The target was orotate phosphoribosyltransferase from Thermodesulfobium.

Target sequence: MSENNEVLVFLKKHNAIVYGHFLYTSGKHGEVYINKDAIYIKPKVVSELCLKMSMMVKDIDFEVVCAPTIGGVILSQWIAYHSSNLKNTEILSVFSEEVNGRRVLKRGYDKVVENKKILVVDDILTTGSSIKKVINAVRDCKGIVQGSVCLVNRGQVKAKDIDSPFLTSLLSIDFKSYEPEECPLCKRNIPINTDLGKGKKLQNL

Starting nanobody, numbered sequentially along the chain: QVQLQESGGGLVQPGGSLRLSCAASGSENPPPAWGWYRQPPGKQREWVAWIGLFDLTIYADSVKGRFAISRDNAKNTVYLQMNDLKPEDTAVYYCNAIDSDGNSWGQGTQVTVSS

Folding the sequences together gives this model.
Amino acid sequence: MSENNEVLVFLKKHNAIVYGHFLYTSGKHGEVYINKDAIYIKPKVVSELCLKMSMMVKDIDFEVVCAPTIGGVILSQWIAYHSSNLKNTEILSVFSEEVNGRRVLKRGYDKVVENKKILVVDDILTTGSSIKKVINAVRDCKGIVQGSVCLVNRGQVKAKDIDSPFLTSLLSIDFKSYEPEECPLCKRNIPINTDLGKGKKLQNL
Amino acid sequence: QVQLQESGGGLVQPGGSLRLSCAASGSENPPPAWGWYRQPPGKQREWVAWIGLFDLTIYADSVKGRFAISRDNAKNTVYLQMNDLKPEDTAVYYCNAIDSDGNSWGQGTQVTVSS
């Protein structure tokens, strides 16, 4: 069993990847929903995932892990924790906040990353726009981005797309999405899931 | 503290297979997580494989695709299936378990891969 398939089975077992008919924020339809909050509420589960992510990047030299708010903060803390143990040195964890469409290091975090080697972390990559903003914020504060890691890359995002020296993902998968008029699930009369995604707004119609 | 006993080491030719076992005693509950480490001749101990509380597995790059870690909680035992063995896999292999009493290590079992 490939590592990509093992991770997919694991995420399905813990209800973080759900198959069905979903309405996405974009207005498109798709067969897969990533329910990351199903694992974030379970610290031991997320810790185990983040240990695996930390092992994937153990040979990258970094001193600080930086992530965007909100879900990335959870991953950043666990990856910094596990990486500290793996590298036998203290690895710090900080996060960026969105201000007027940009990512900014507040709370004195700009000083934490200054002239330091930084690993950038995010949970789900679609276009790479969010993680690229984090990378830019780190560099604006004189941080040295050594690489990037994400939980799920569903957008075929490459290191060059986000101007990162390195990018790896725990799960790399292409989940097809469709315009409503082209959706094969609609054509098969499979109802849109009303518990996850944007389909919840359809419950009372 | 959990007592660990490795077994299944030996001499094997390159390309061969070996299955290591490590049994835990001194506790009523199986360890939540297990690891395998190895110490090659003249080198420091290095991590090989790990299996977590929820059965997610992690491997060192040098053994990915060739080694498989598994466990049997009913037998309080962790296994390391080693396939396509290479001379650089020659080492003393140690199992490791973490429980409420701390970090426990076995005494090691020798694996020698030689033509």

All structures and outcomes described here were computed, and none was measured in the laboratory.

## Step 1: D55G

D55G, in the binder's CDR2, scored above the starting design and became the running best. Both aspartate and glycine made a backbone hydrogen bond to target E48, although binder K64 stopped packing against target E3. Glycine may have suited the shape of the loop better, and it also removed a negative charge near E48.

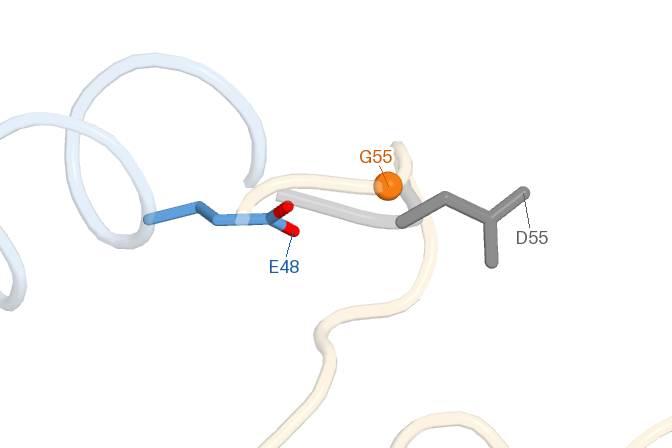
D55G beside target E48, with the old side chain in gray, the new in orange and target residues in blue. Here and below, any dashes link polar atoms that lie close in one sampled model; the text goes by what most predictions agree on, which may be fewer bonds.

## Step 2: I98Y

I98Y, in CDR3, was expected to enhance affinity and was carried forward with D55G. Isoleucine had made no consistent contact, whereas tyrosine lay against target L51, H82 and N85 and hydrogen bonded to the last two. Its longer reach and polar tip probably let CDR3 join the interface. Neighboring contacts also shifted, as binder W47 reached target K58 and binder L56 reached target V7.

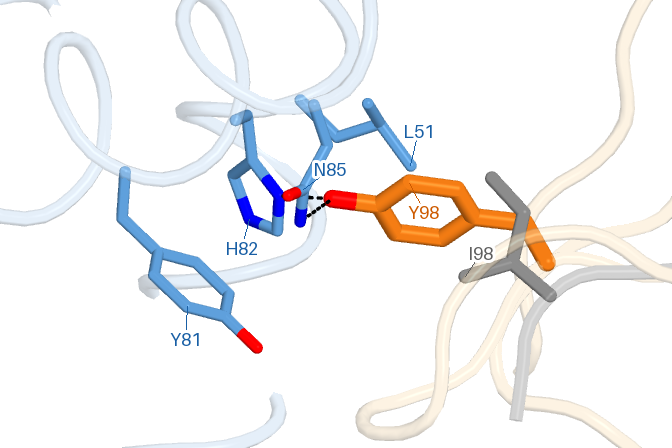
I98Y with target L51, Y81, H82 and N85, the old binder overlaid on the new pose.

## Step 3: G55V

G55V scored below the running best. The backbone hydrogen bond to target E48 remained, so the contacts did not explain the loss. Since glycine outperformed both aspartate and valine, the loop may have favored a backbone conformation that is easier to adopt without a side chain.

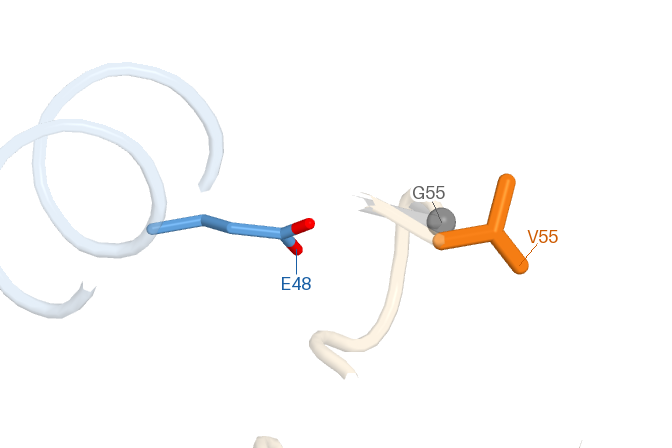
G55V beside target E48.

## Step 4: F54L

F54L, in CDR2, left predicted affinity about unchanged and was not kept. Phenylalanine had touched target F10, H14, K44, V45 and E48. Leucine gave up H14 and K44 but retained the rest, including the backbone hydrogen bond to E48, which suggested that nonpolar contact around F10 and V45 mattered more.

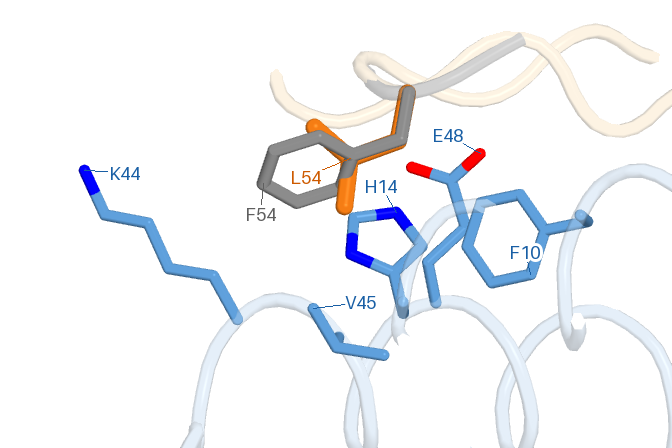
F54L among target F10, H14, K44, V45 and E48.

## Step 5: L56N

L56N, also in CDR2, was expected to reduce affinity greatly. Leucine had nestled among the target's helical residues E6, V7, F10, E48, L49 and K52, whereas the asparagine variant could not be placed reliably. A short polar amide was probably a poor match for a pocket lined by nonpolar groups and the carbon stems of charged residues.

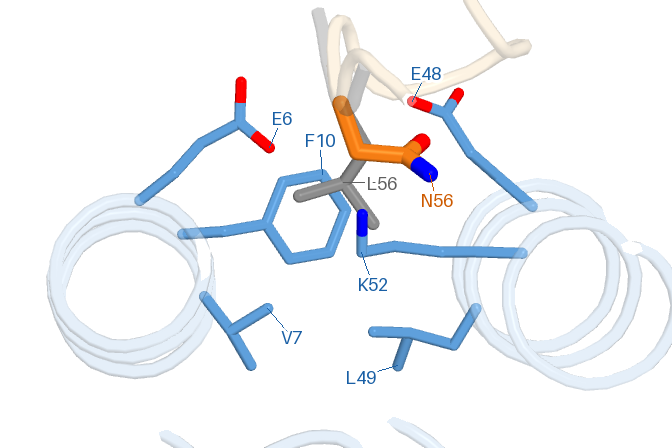
L56N overlaid on the earlier pose, with target E6, V7, F10, E48, L49 and K52.

## Step 6: A33Q

With A33Q, in CDR1, the design scored below the running best. Alanine had only grazed target L51, and glutamine found no lasting partner. Binder W50 and I58 gained contacts, but binder W47, L56 and Y98 lost theirs with target K58, V7 and L51, respectively. The larger side chain may have nudged the binder into a less favorable position.

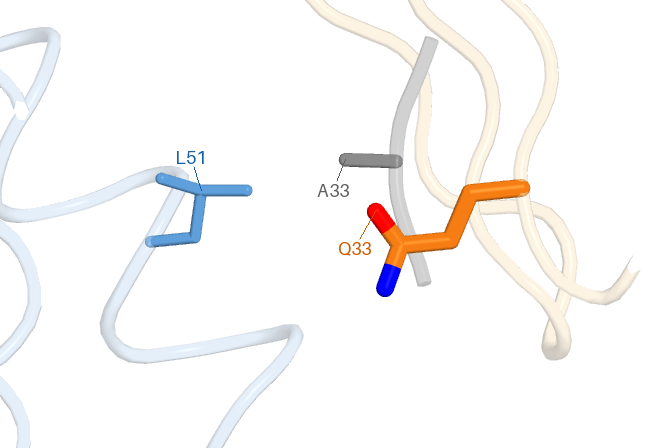
A33Q near target L51.

## Step 7: Y98A

Y98A was expected to reduce affinity. Alanine lost the packing against target L51, H82 and N85 and the hydrogen bonds to H82 and N85. The neighboring contacts gained in step 2 also disappeared, supporting the inference that tyrosine helped set how the binder sat on the target.

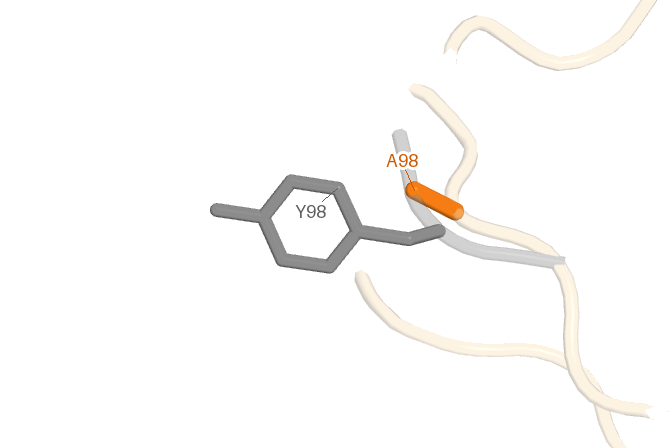
Y98A, the old binder overlaid on the new pose, with no target residue near enough to draw.

## Step 8: L56Y

L56Y scored far below the running best. Leucine's close fit between target F10, L49 and their neighbors gave way to an uncertain binding arrangement. Although tyrosine offers ample nonpolar surface, its rigid ring and hydroxyl were probably too much for this pocket to accommodate.

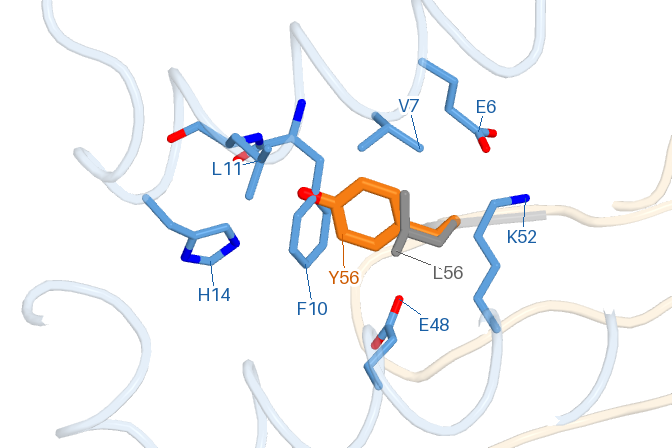
L56Y overlaid on the earlier pose, with target E6, V7, F10, L11, H14, E48 and K52.

## Step 9: Y98W

Y98W was expected to reduce affinity sharply. Tryptophan still lay against target L51 and N85 and also reached L86, but it lost contact with H82 and made neither of tyrosine's hydrogen bonds. Aromatic bulk alone thus seemed insufficient, with tyrosine's narrower shape or its hydroxyl the likely advantage.

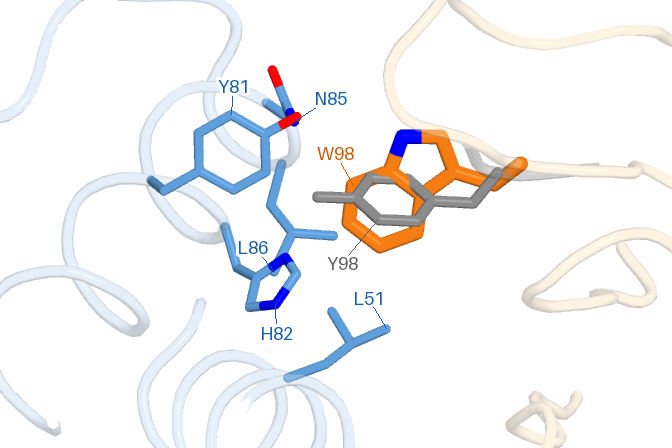
Y98W among target L51, Y81, H82, N85 and L86.

## Step 10: L56R

L56R scored far below the running best, and no dependable model of its complex emerged. Although target E6 and E48 bordered leucine's pocket, arginine would probably have forced a long, charged side chain against target V7 and F10. Together, the substitutions at this position pointed to a need for both moderate size and nonpolar character.

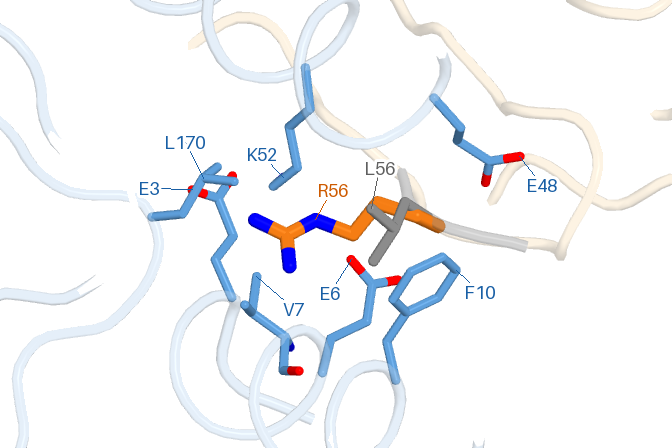
L56R overlaid on the earlier pose, with target E3, E6, V7, F10, E48, K52 and L170.

## Step 11: G52Q

G52Q, in the binder's CDR2, was expected to reduce affinity by a wide margin. Glycine had only brushed target E48, and with glutamine the binder's placement became uncertain. The amide may have been enclosed at the interface without hydrogen-bond partners to replace water.

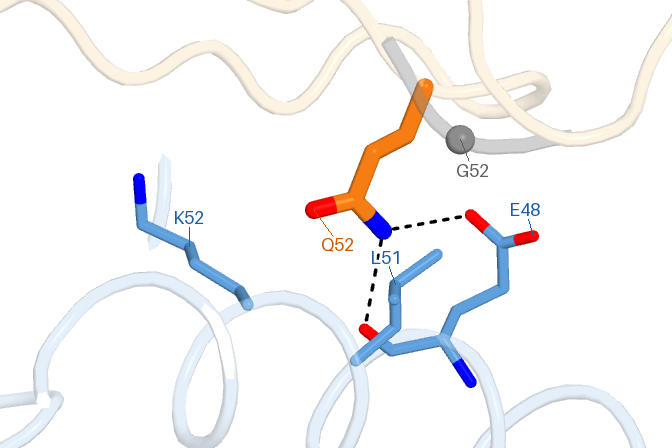
G52Q near target E48, L51 and K52.

## Step 12: F54I

F54I scored far below the running best. Like leucine in step 4, isoleucine lost target H14 and K44 while keeping F10, V45 and E48, so the contacts did not account for the different outcomes. Isoleucine branches closer to the backbone, which may have strained the loop or loosened the fit.

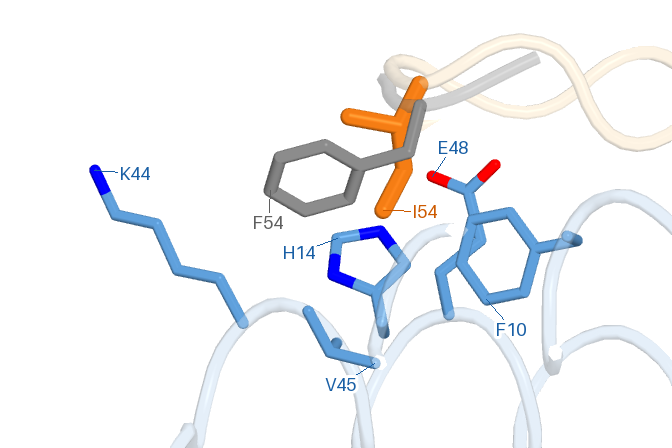
F54I among target F10, H14, K44, V45 and E48.

## Step 13: G52L

G52L was expected to enhance affinity and joined D55G+I98Y in the running best. Where glycine had scarcely reached the target, leucine rested against target E48 and L51. Given the result with glutamine, the gain probably came from filling this space with a nonpolar group.

The surrounding contacts rearranged as well. Binder W50 and Y98 left target L51 for L86, Y98 lost its hydrogen bond to target H82, and binder I58 gained contact with target K52.

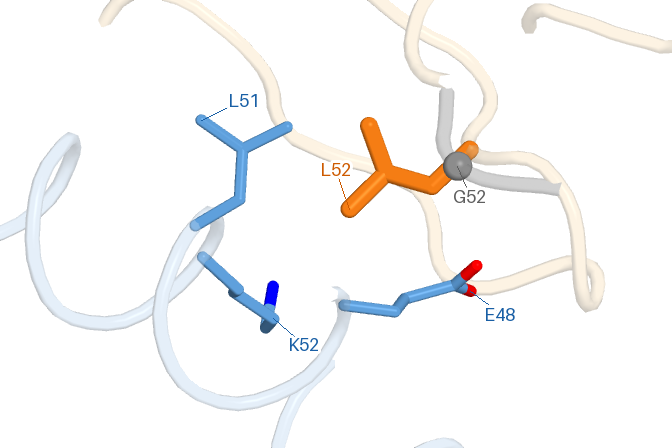
G52L near target E48, L51 and K52.

## Step 14: L52E

L52E scored far below the new running best. Leucine's packing against target E48 and L51 was replaced by a complex that could not be modelled reliably. Glutamate would have brought a negative charge close to both, probably incurring repulsion from E48 and a penalty for burial against L51.

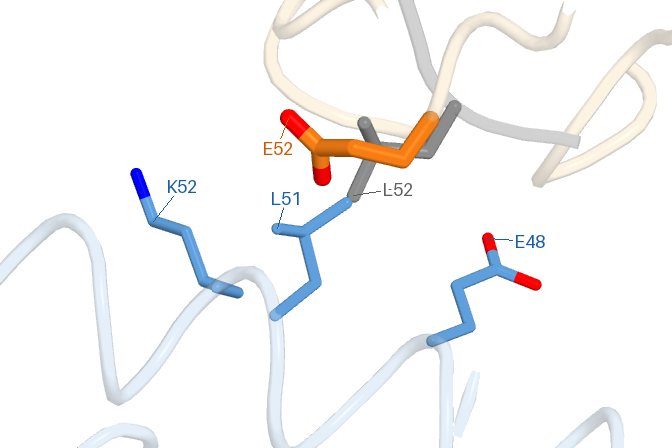
L52E near target E48, L51 and K52.

## Step 15: L53H

L53H, in CDR2, scored about level with the running best, and leucine was retained. Both residues engaged target E48 through a backbone hydrogen bond alone, which may explain why such different side chains were interchangeable.

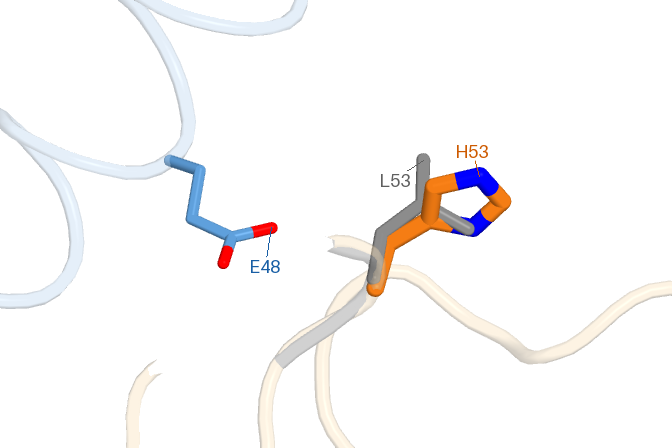
L53H beside target E48.

## Step 16: F54D

F54D was expected to reduce affinity severely. In the running best, phenylalanine covered target F10, K44, V45 and E48, whereas the aspartate variant had no well-defined binding mode. Losing the nonpolar surface and adding a like charge near E48 probably both contributed.

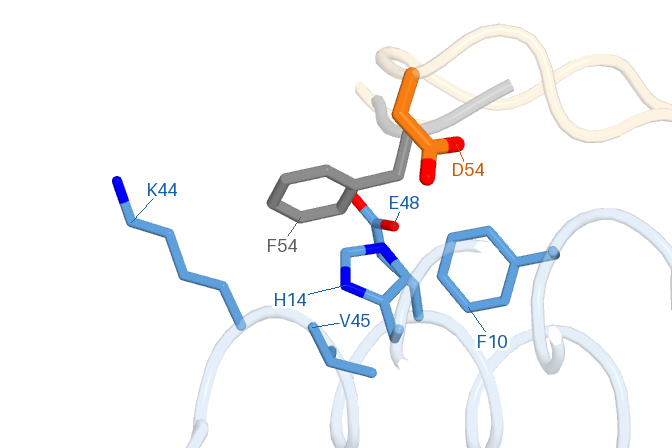
F54D among target F10, H14, K44, V45 and E48.

## Step 17: F54N

F54N also scored far below the running best and left the binder's position unresolved. Because asparagine is neutral, charge alone was unlikely to explain the aspartate result. Both small polar residues presumably failed to cover target F10 and V45 as phenylalanine had.

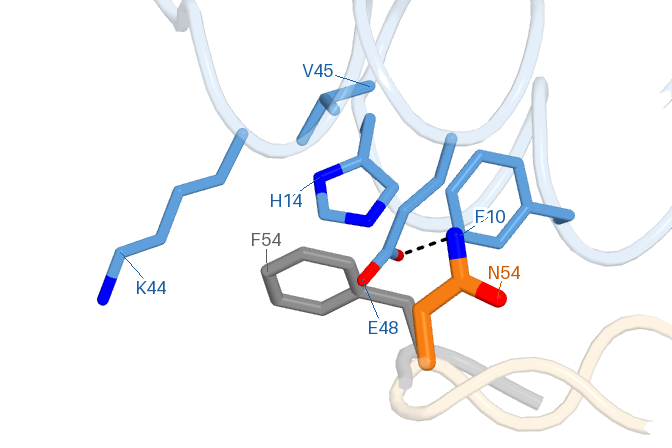
F54N among target F10, H14, K44, V45 and E48.

## The final design and the target's preferences

The best design in the series was G52L+D55G+I98Y, which scored far above the start and had a confidently predicted interface.

Final sequence: QVQLQESGGGLVQPGGSLRLSCAASGSENPPPAWGWYRQPPGKQREWVAWILLFGLTIYADSVKGRFAISRDNAKNTVYLQMNDLKPEDTAVYYCNAYDSDGNSWGQGTQVTVSS

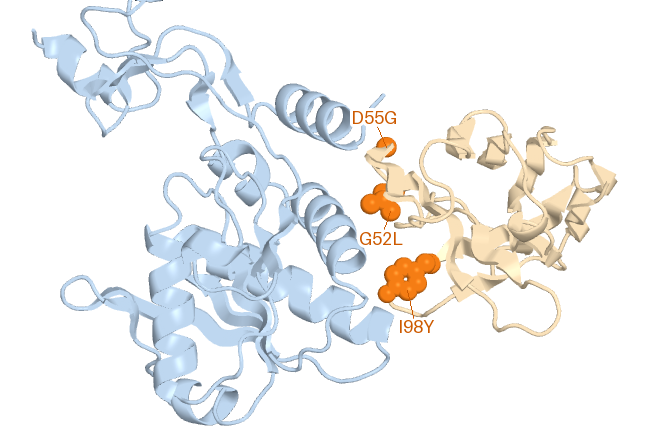
The whole final complex, with the target in pale blue, the binder in pale orange and side chains that differ from the start as orange spheres.

CDR2 carried most of the modelled interface, against a largely helical target surface. Binder residues 53 to 56 made backbone hydrogen bonds to target E48, and binder T57 bonded to target E6 and K52. Around them, binder W47, W50 and I58 gathered on target M55, and binder K64 formed a salt bridge with target E3, although none of these surrounding positions was varied.

The predictions favored nonpolar side chains of particular shapes in the binder's CDR2: leucine at 52 and 56, and phenylalanine or leucine at 54. They preferred glycine at 55 and alanine over glutamine at 33, while 53 accepted leucine or histidine. Tyrosine was the best residue tried at 98, though those comparisons preceded G52L, after which it lay against target L86. The predictions argued most strongly against polar or charged side chains at 52, 54 and 56, and against poorly matched shapes such as isoleucine at 54, tyrosine at 56 and tryptophan at 98.